The target is the Carrier domain-containing protein from an unclassified Mesorhizobium.

Target sequence: MTLLEIEQLVLKTLNALVAEKVEVSMTTRMRDLGLDSLDYNELATAIESRLGWFVDDYKLWQYESVRHVADAVASQELRTAEPPAVRQVLE

Starting minibinder sequence: SVTKESVYMALLYLIYKEIPEEQEEIAAELRRIIRDELRRASDSEEDLISIFEKYKAIIMLIAASN

Backbone model:
């Protein structure tokens, strides 16, 4: 995906999560979006489904702005080889 | 361990795997409903497993109807 397509994916996902209660732009600070852990899980899954690689959930929490998240996706900084540690519920 | 986050990620994986893209409207609504229920839930393992089993069954029923 191009950087522009990645930007649109991230913005579209975040706008859906905040239900348009907050204006989301590339300069928006992540902390200003009122997201909780479940929202971050959904953002990570949206990225994984479109790009076909696993997202490091811990790193995703660390980015200050929407721009930083989009750039980290484009550079694959968020990529991890390990799948999410959620299989214990599935057995 | 069983947490709200691990339950939600497991359910997201199932939705992604089992519900086709043509049903994205249903999938999005289901994700919203699950988030709301998990936010209301206690952090007890028993409650979280119950939520997981309930929504796993719902996801599989939706998948079977397609």

All structures and binding outcomes here were computed from models of the complex rather than measured.

The first design changed the binder from E to K at position 5 and from R to A at position 31. Its predicted bond with the target was far weaker than that of the starting design, which remained the running best. E5, in the first helix, had hydrogen-bonded to the target's S37 and N41, while R31, in the second helix, had formed a salt bridge with the target's E42. The variant could not be placed reliably on the target. Alanine cannot form a salt bridge, which may have contributed, but either substitution could have caused the drop.

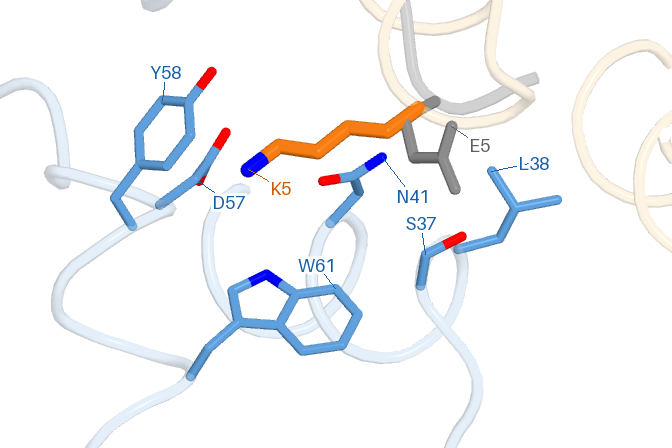
E to K at position 5, with the old side chain in gray, the new one in orange and target residues including S37, N41 and D57 in blue. The close-ups each come from a single predicted structure, whose polar contacts are dashed; only those that persist from model to model count as bonds in the text.

Substituting V to L at position 2 and R to A at position 39 yielded a much looser predicted binder, and both were discarded. V2, in the binder's opening loop, had only grazed the target's Q88 and V89, whereas R39, in the second helix, had paired with the target's acidic D36 and D39. No dependable pose emerged. The lost charge pairing seems the likelier cause, though this design did not isolate it.

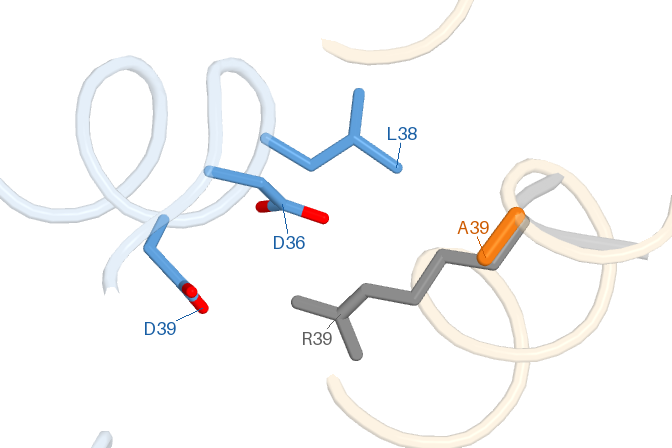
R to A at position 39, overlaid on the earlier design's pose beside target residues D36, L38 and D39.

With E to Y at position 53, predicted affinity came out ahead, and this design became the running best. Neither the glutamate nor the tyrosine, in the binder's third helix, made steady contact with the target at this stage, so the contacts did not explain the gain.

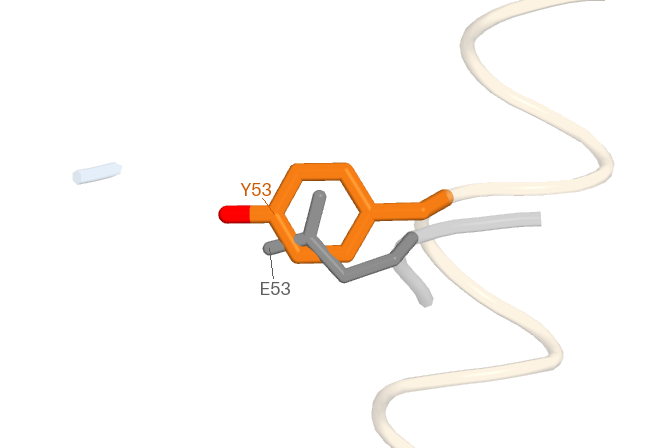
E to Y at position 53, with no target residue near enough to draw.

The substitution R to W at position 35 was predicted to be strongly destabilizing for binding and was dropped. From the binder's second helix, R35 had rested against the target's L38 and formed salt bridges with its D39 and E42. The variant had no trustworthy pose. Tryptophan offers plenty of surface for packing, but it is rigid and uncharged, and probably could not replace arginine beside these acids.

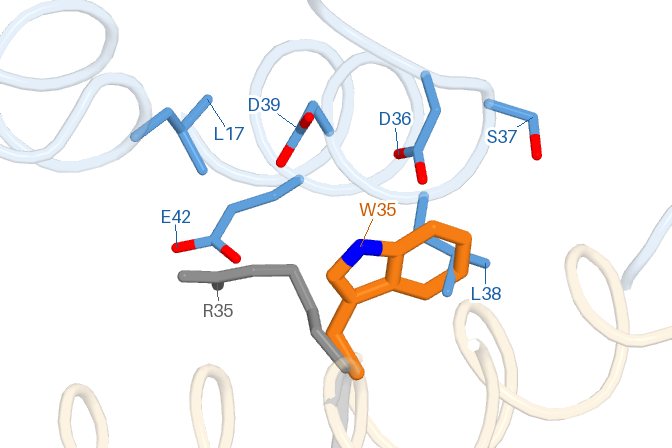
R to W at position 35, overlaid on the earlier design's pose near target residues L38, D39 and E42.

In the design combining L to I at position 14 with Y to K at position 16, modelled binding was weaker than in the running best, so neither was kept. Both positions lie in the binder's first helix, where L14 had no steady target partner and Y16 had leaned on the target's S49. Losing the aromatic ring may have cost useful packing, but the variant's placement was uncertain and the effects could not be separated.

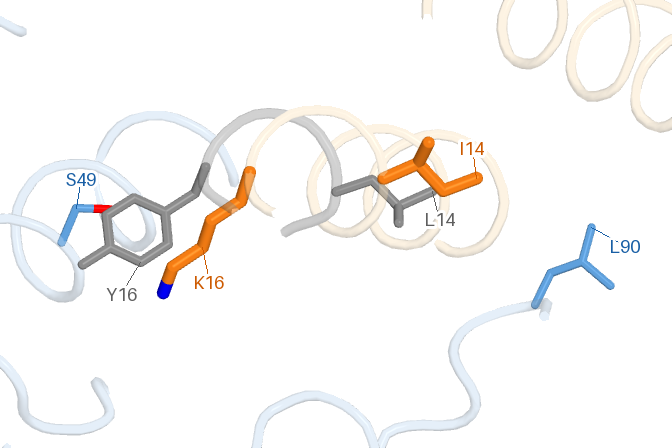
Y to K at position 16 and L to I at position 14, with target residues S49 and L90.

Applied alone, R to F at position 39 gave a far looser predicted binder, leaving the running best unchanged. The model did not settle on a convincing complex. Phenylalanine cannot reproduce arginine's salt bridges to the target's D36 and D39, which suggests that this site needed a positive charge more than hydrophobic bulk.

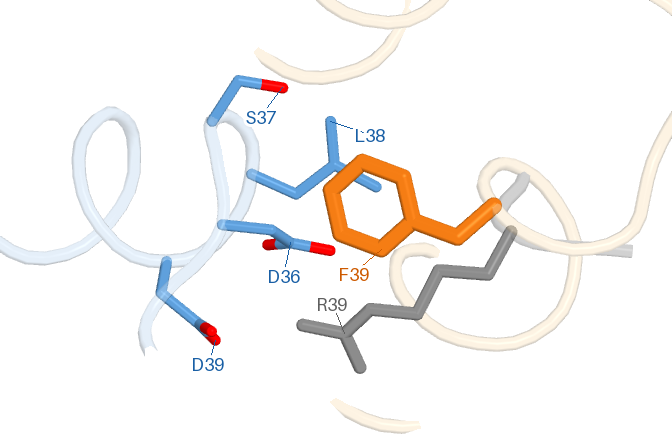
R to F at position 39, overlaid on the earlier design's pose near target residues D36, L38 and D39.

For F to Y at position 52, computed affinity came out about even with the running best, and F52 stayed. This third-helix ring had packed against the target's V89, and as tyrosine it lay against the neighboring L90. Exchanging one hydrophobic partner for another on the target's tail apparently made little difference.

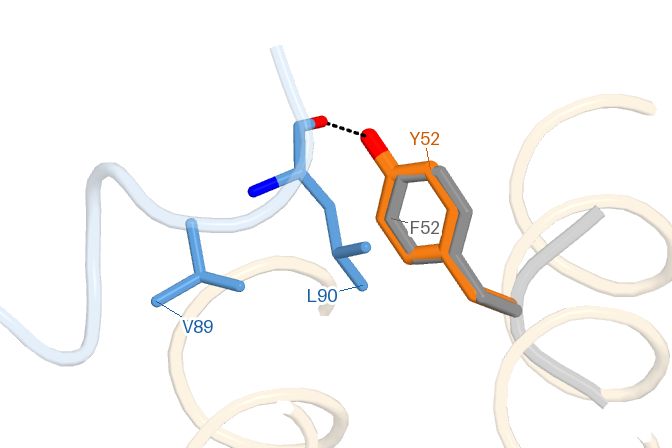
F to Y at position 52, with target residues V89 and L90.

Changing S to Y at position 6 was destabilizing for predicted binding, so serine was retained. In the binder's first helix, S6 had sat against the target's V86, while the tyrosine only brushed its A85. The ring may have been too large for the space that serine occupied: a bigger side chain does not guarantee more contact.

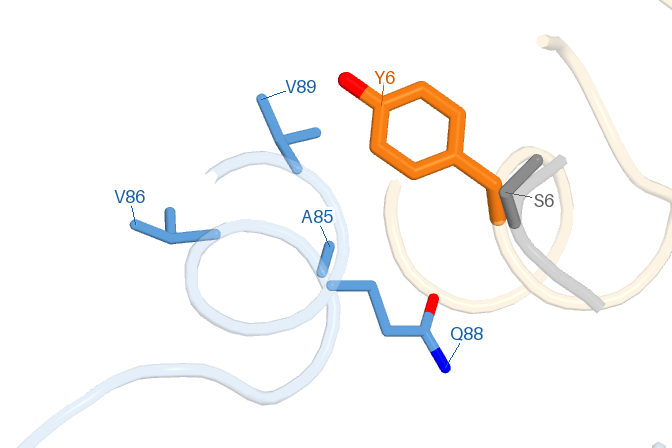
S to Y at position 6, with target residues including A85 and V86.

With V to I at position 2 and L to R at position 14, the predicted bond was about as strong as in the running best, and neither substitution was adopted. The binder's V2 had skimmed the target's Q88, whereas I2 packed against its L90. Position 14 went from no steady contact to a glancing one with the target's E91. These additions along the tail brought no clear net benefit.

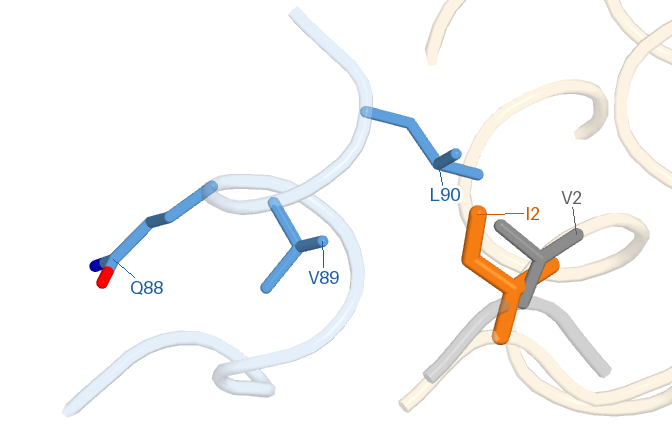
V to I at position 2, with target residues Q88, V89 and L90.

Together, M to R at position 9 and Y to R at position 13 yielded a tighter predicted binder, and both entered the running best. In the binder's first helix, M9 had lain against the target's N41, P84 and V86. R9 formed salt bridges with the target's E48 and D57, hydrogen-bonded to its T45 and the backbone of V55, and packed against its N41, A44 and D57. A helical turn away, Y13 had hydrogen-bonded to the target's E48 and touched its R87, while R13 made a salt bridge to E48 and rested on the target's P83.

Other contacts shifted too: the binder's L12 gained packing against the target's E42, for example, and the binder's A10 lost the target's L90. Matching an acidic patch with positive side chains plausibly drove the improvement, although neither substitution could claim it alone.

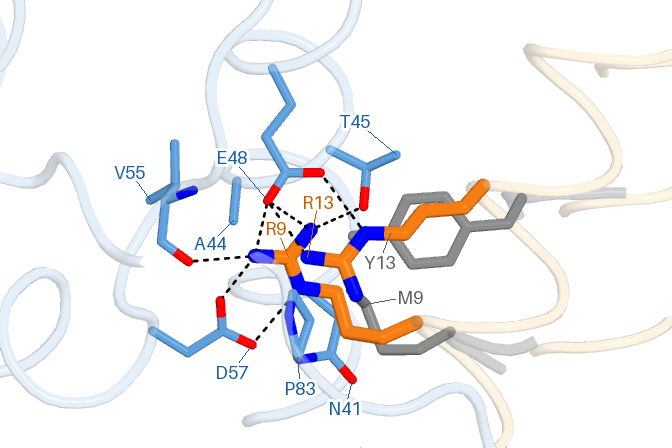
M to R at position 9 and Y to R at position 13, with target residues including T45, E48, D57 and P83.

The expected affinity of the design with R to K at position 31 fell behind the running best, so arginine stayed. Lysine preserved the salt bridge to the target's E42 and also packed against that residue. Elsewhere, however, the binder's R9, R13 and F52 lost packing against the target's A44, P83 and V86, respectively. The shorter lysine may have kept its partner at the price of shifting the binder.

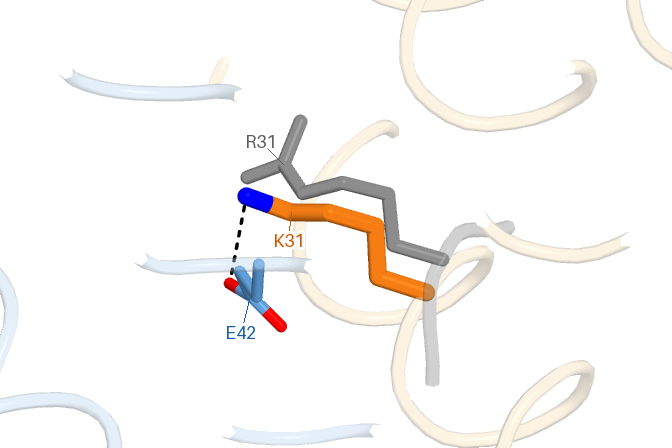
R to K at position 31, with target residue E42.

Pairing R to G at position 9 with K to H at position 56 was predicted to destabilize binding, and the pair was set aside. The binder's R9 had supported a network around the target's T45, E48 and D57, but glycine made only faint contact with its N41 and R87. Binder position 56, in the third helix, had no steady contact before or after. Losing the network is the more plausible explanation, and glycine can also loosen a helix, though the substitutions were not tested separately.

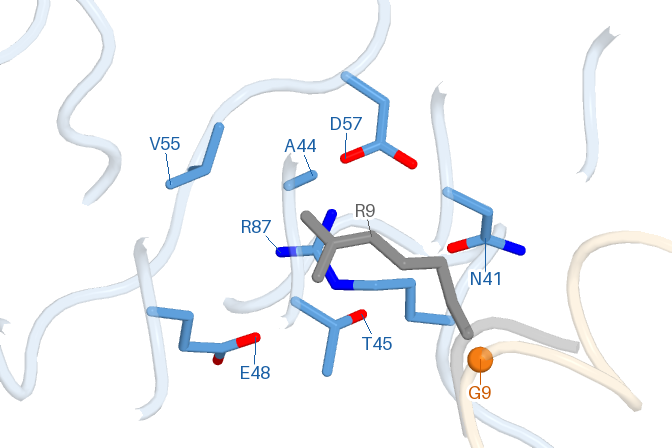
R to G at position 9, with target residues including N41, E48, D57 and R87.

In the design with A to F at position 10, the modelled bond with the target was stronger, making this the new running best. Both side chains packed from the first helix against the target's V86, and the binder's Y16 gained contact with the target's A46. The larger ring may have covered the hydrophobic surface of the tail more fully, even with the same partner.

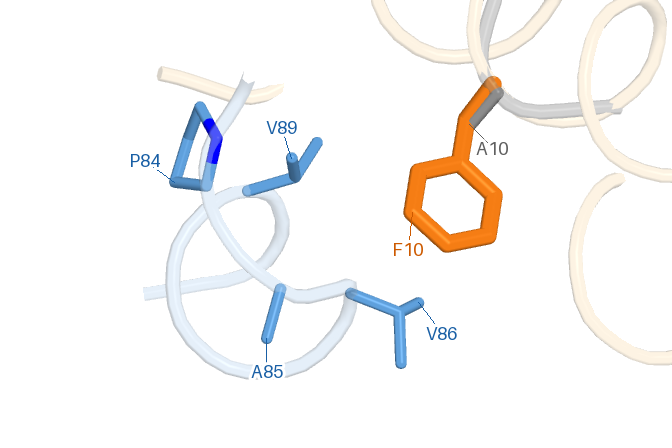
A to F at position 10, with target residues P84, A85, V86 and V89.

Introducing K to R at position 4 and R to Q at position 31 produced a much looser binder in the prediction, and neither was carried forward. Position 4, in the first helix, only grazed the target's L38 with either residue. At position 31, the salt bridge to the target's E42 became a hydrogen bond, and the binder's Y53 also lost a contact it had by then acquired with the target's L90. Since even lysine had fallen short at position 31, the neutral glutamine was the likelier cause, although a contribution from position 4 could not be excluded.

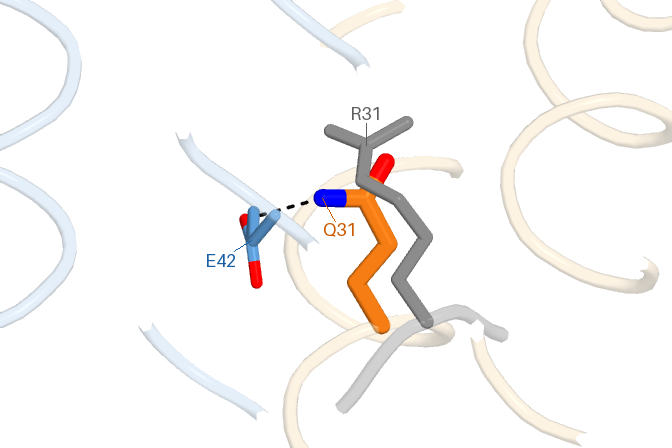
R to Q at position 31, with target residue E42.

For E to R at position 5, predicted affinity came out ahead, and the substitution joined the running best. The binder's E5 had hydrogen-bonded to and rested on the target's S37. R5 instead formed salt bridges with the target's D56 and D57, packed against its Y58 and V86, and made a backbone hydrogen bond with its N41. The binder's R9 also rearranged, trading packing against the target's N41, A44 and D57 for packing against T45 and F54 and a hydrogen bond to N41.

Reaching the acidic loop probably explained the gain. Lysine at position 5 had appeared in a design that fared much worse, but that design had also lost R31, so it was no clean test of positive charge here.

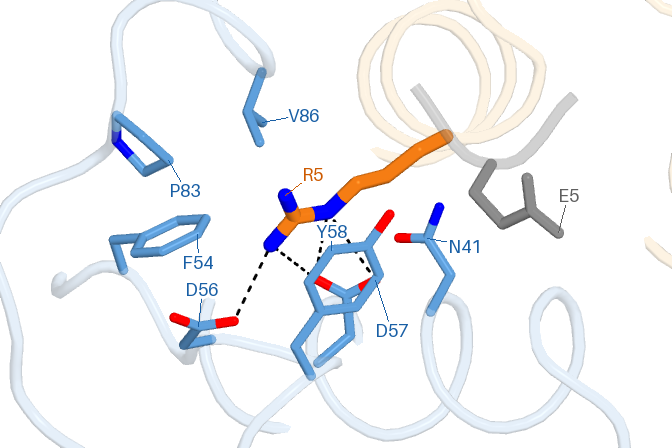
E to R at position 5, with target residues including N41, D56, D57 and Y58.

The substitution R to K at position 9 was computed to be strongly destabilizing for binding and was rejected. Lysine kept the salt bridge to the target's D57 but lost the one to E48, along with the hydrogen bonds to the target's N41, T45 and V55 backbone. The binder's R5 and R13 also lost salt bridges to the target's D56 and E82, respectively. Charge alone was apparently insufficient: arginine's broad, flat guanidinium group can engage partners across a span that lysine's compact amine cannot.

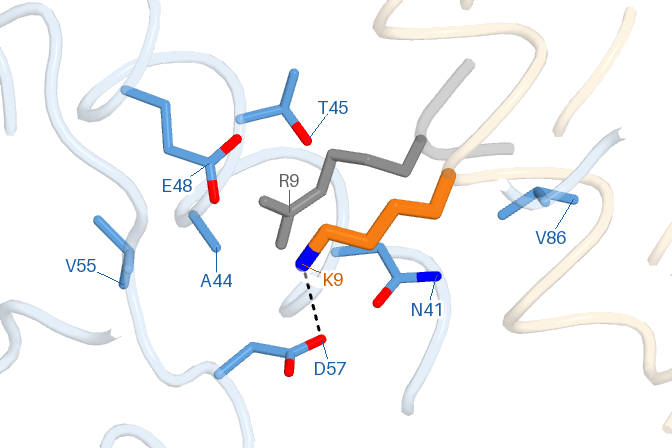
R to K at position 9, with target residues including N41, T45, E48, V55 and D57.

With V to N at position 7, predicted binding was about as strong as in the running best, which kept its valine. V7, in the first helix, had scarcely reached the target's V89, and asparagine made no steady contact. Some packing was gained elsewhere and some lost, consistent with a position that contributed little to the interface.

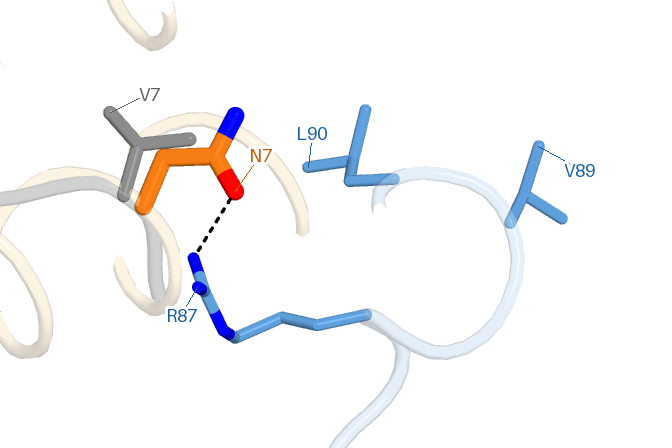
V to N at position 7, with target residues R87, V89 and L90.

Substituting Y to D at position 16 yielded a far looser predicted binder, so tyrosine remained. Its ring had lain across the target's T45, A46 and S49, whereas aspartate only brushed T45 and S49. Among other shifts, the binder's R5 lost its salt bridge to the target's D56. Lost packing would fit both this result and the earlier design with lysine here, and a negative charge near an acidic target helix may have added to the cost.

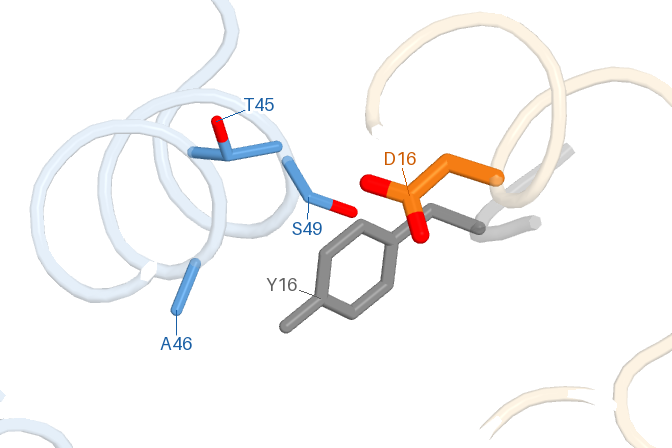
Y to D at position 16, with target residues T45, A46 and S49.

The best design overall combined E to R at position 5, M to R at position 9, A to F at position 10, Y to R at position 13 and E to Y at position 53. It was predicted to bind far better than the starting design, with a confidently modelled interface.

Final minibinder sequence: SVTKRSVYRFLLRLIYKEIPEEQEEIAAELRRIIRDELRRASDSEEDLISIFYKYKAIIMLIAASN

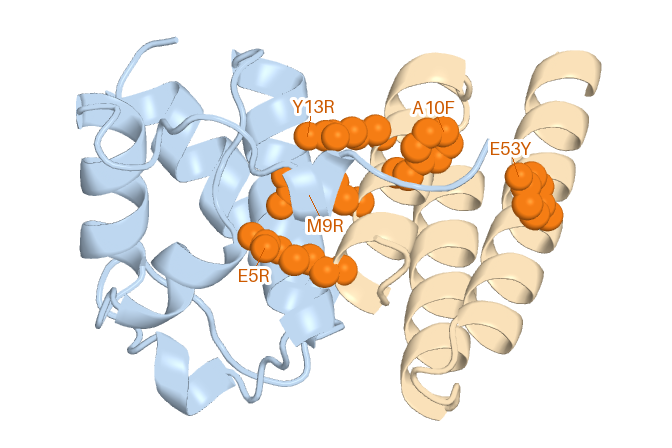
The final complex, with the target in pale blue, the binder in pale orange and side chains that differ from the start as orange spheres.

For this target, the predictions favored arginines facing its acidic patches. On the binder's first helix, R5 paired with the target's D56 and D57, R9 with its E48 and D57, and R13 with its E48 and E82. On the second helix, R31, R35 and R39 met the patch formed by the target's D36, D39 and E42.

Around those charges, the models favored aromatic packing: tyrosine at binder position 16 against the target's T45, A46 and S49, and phenylalanine at position 10 against its tail. Either ring served at position 52. Tyrosine was preferred at position 53 and ended up against the target's E91, though its original benefit was unexplained. The binder's Y8, L12 and L38 also packed against the target but were never varied.

The predictions argued against swapping arginine for an aromatic ring at binder positions 35 or 39, placing bulky tyrosine at position 6, or putting aspartate at position 16. At positions 9 and 31 they disfavored even lysine, suggesting that arginine's reach and shape mattered along with its charge.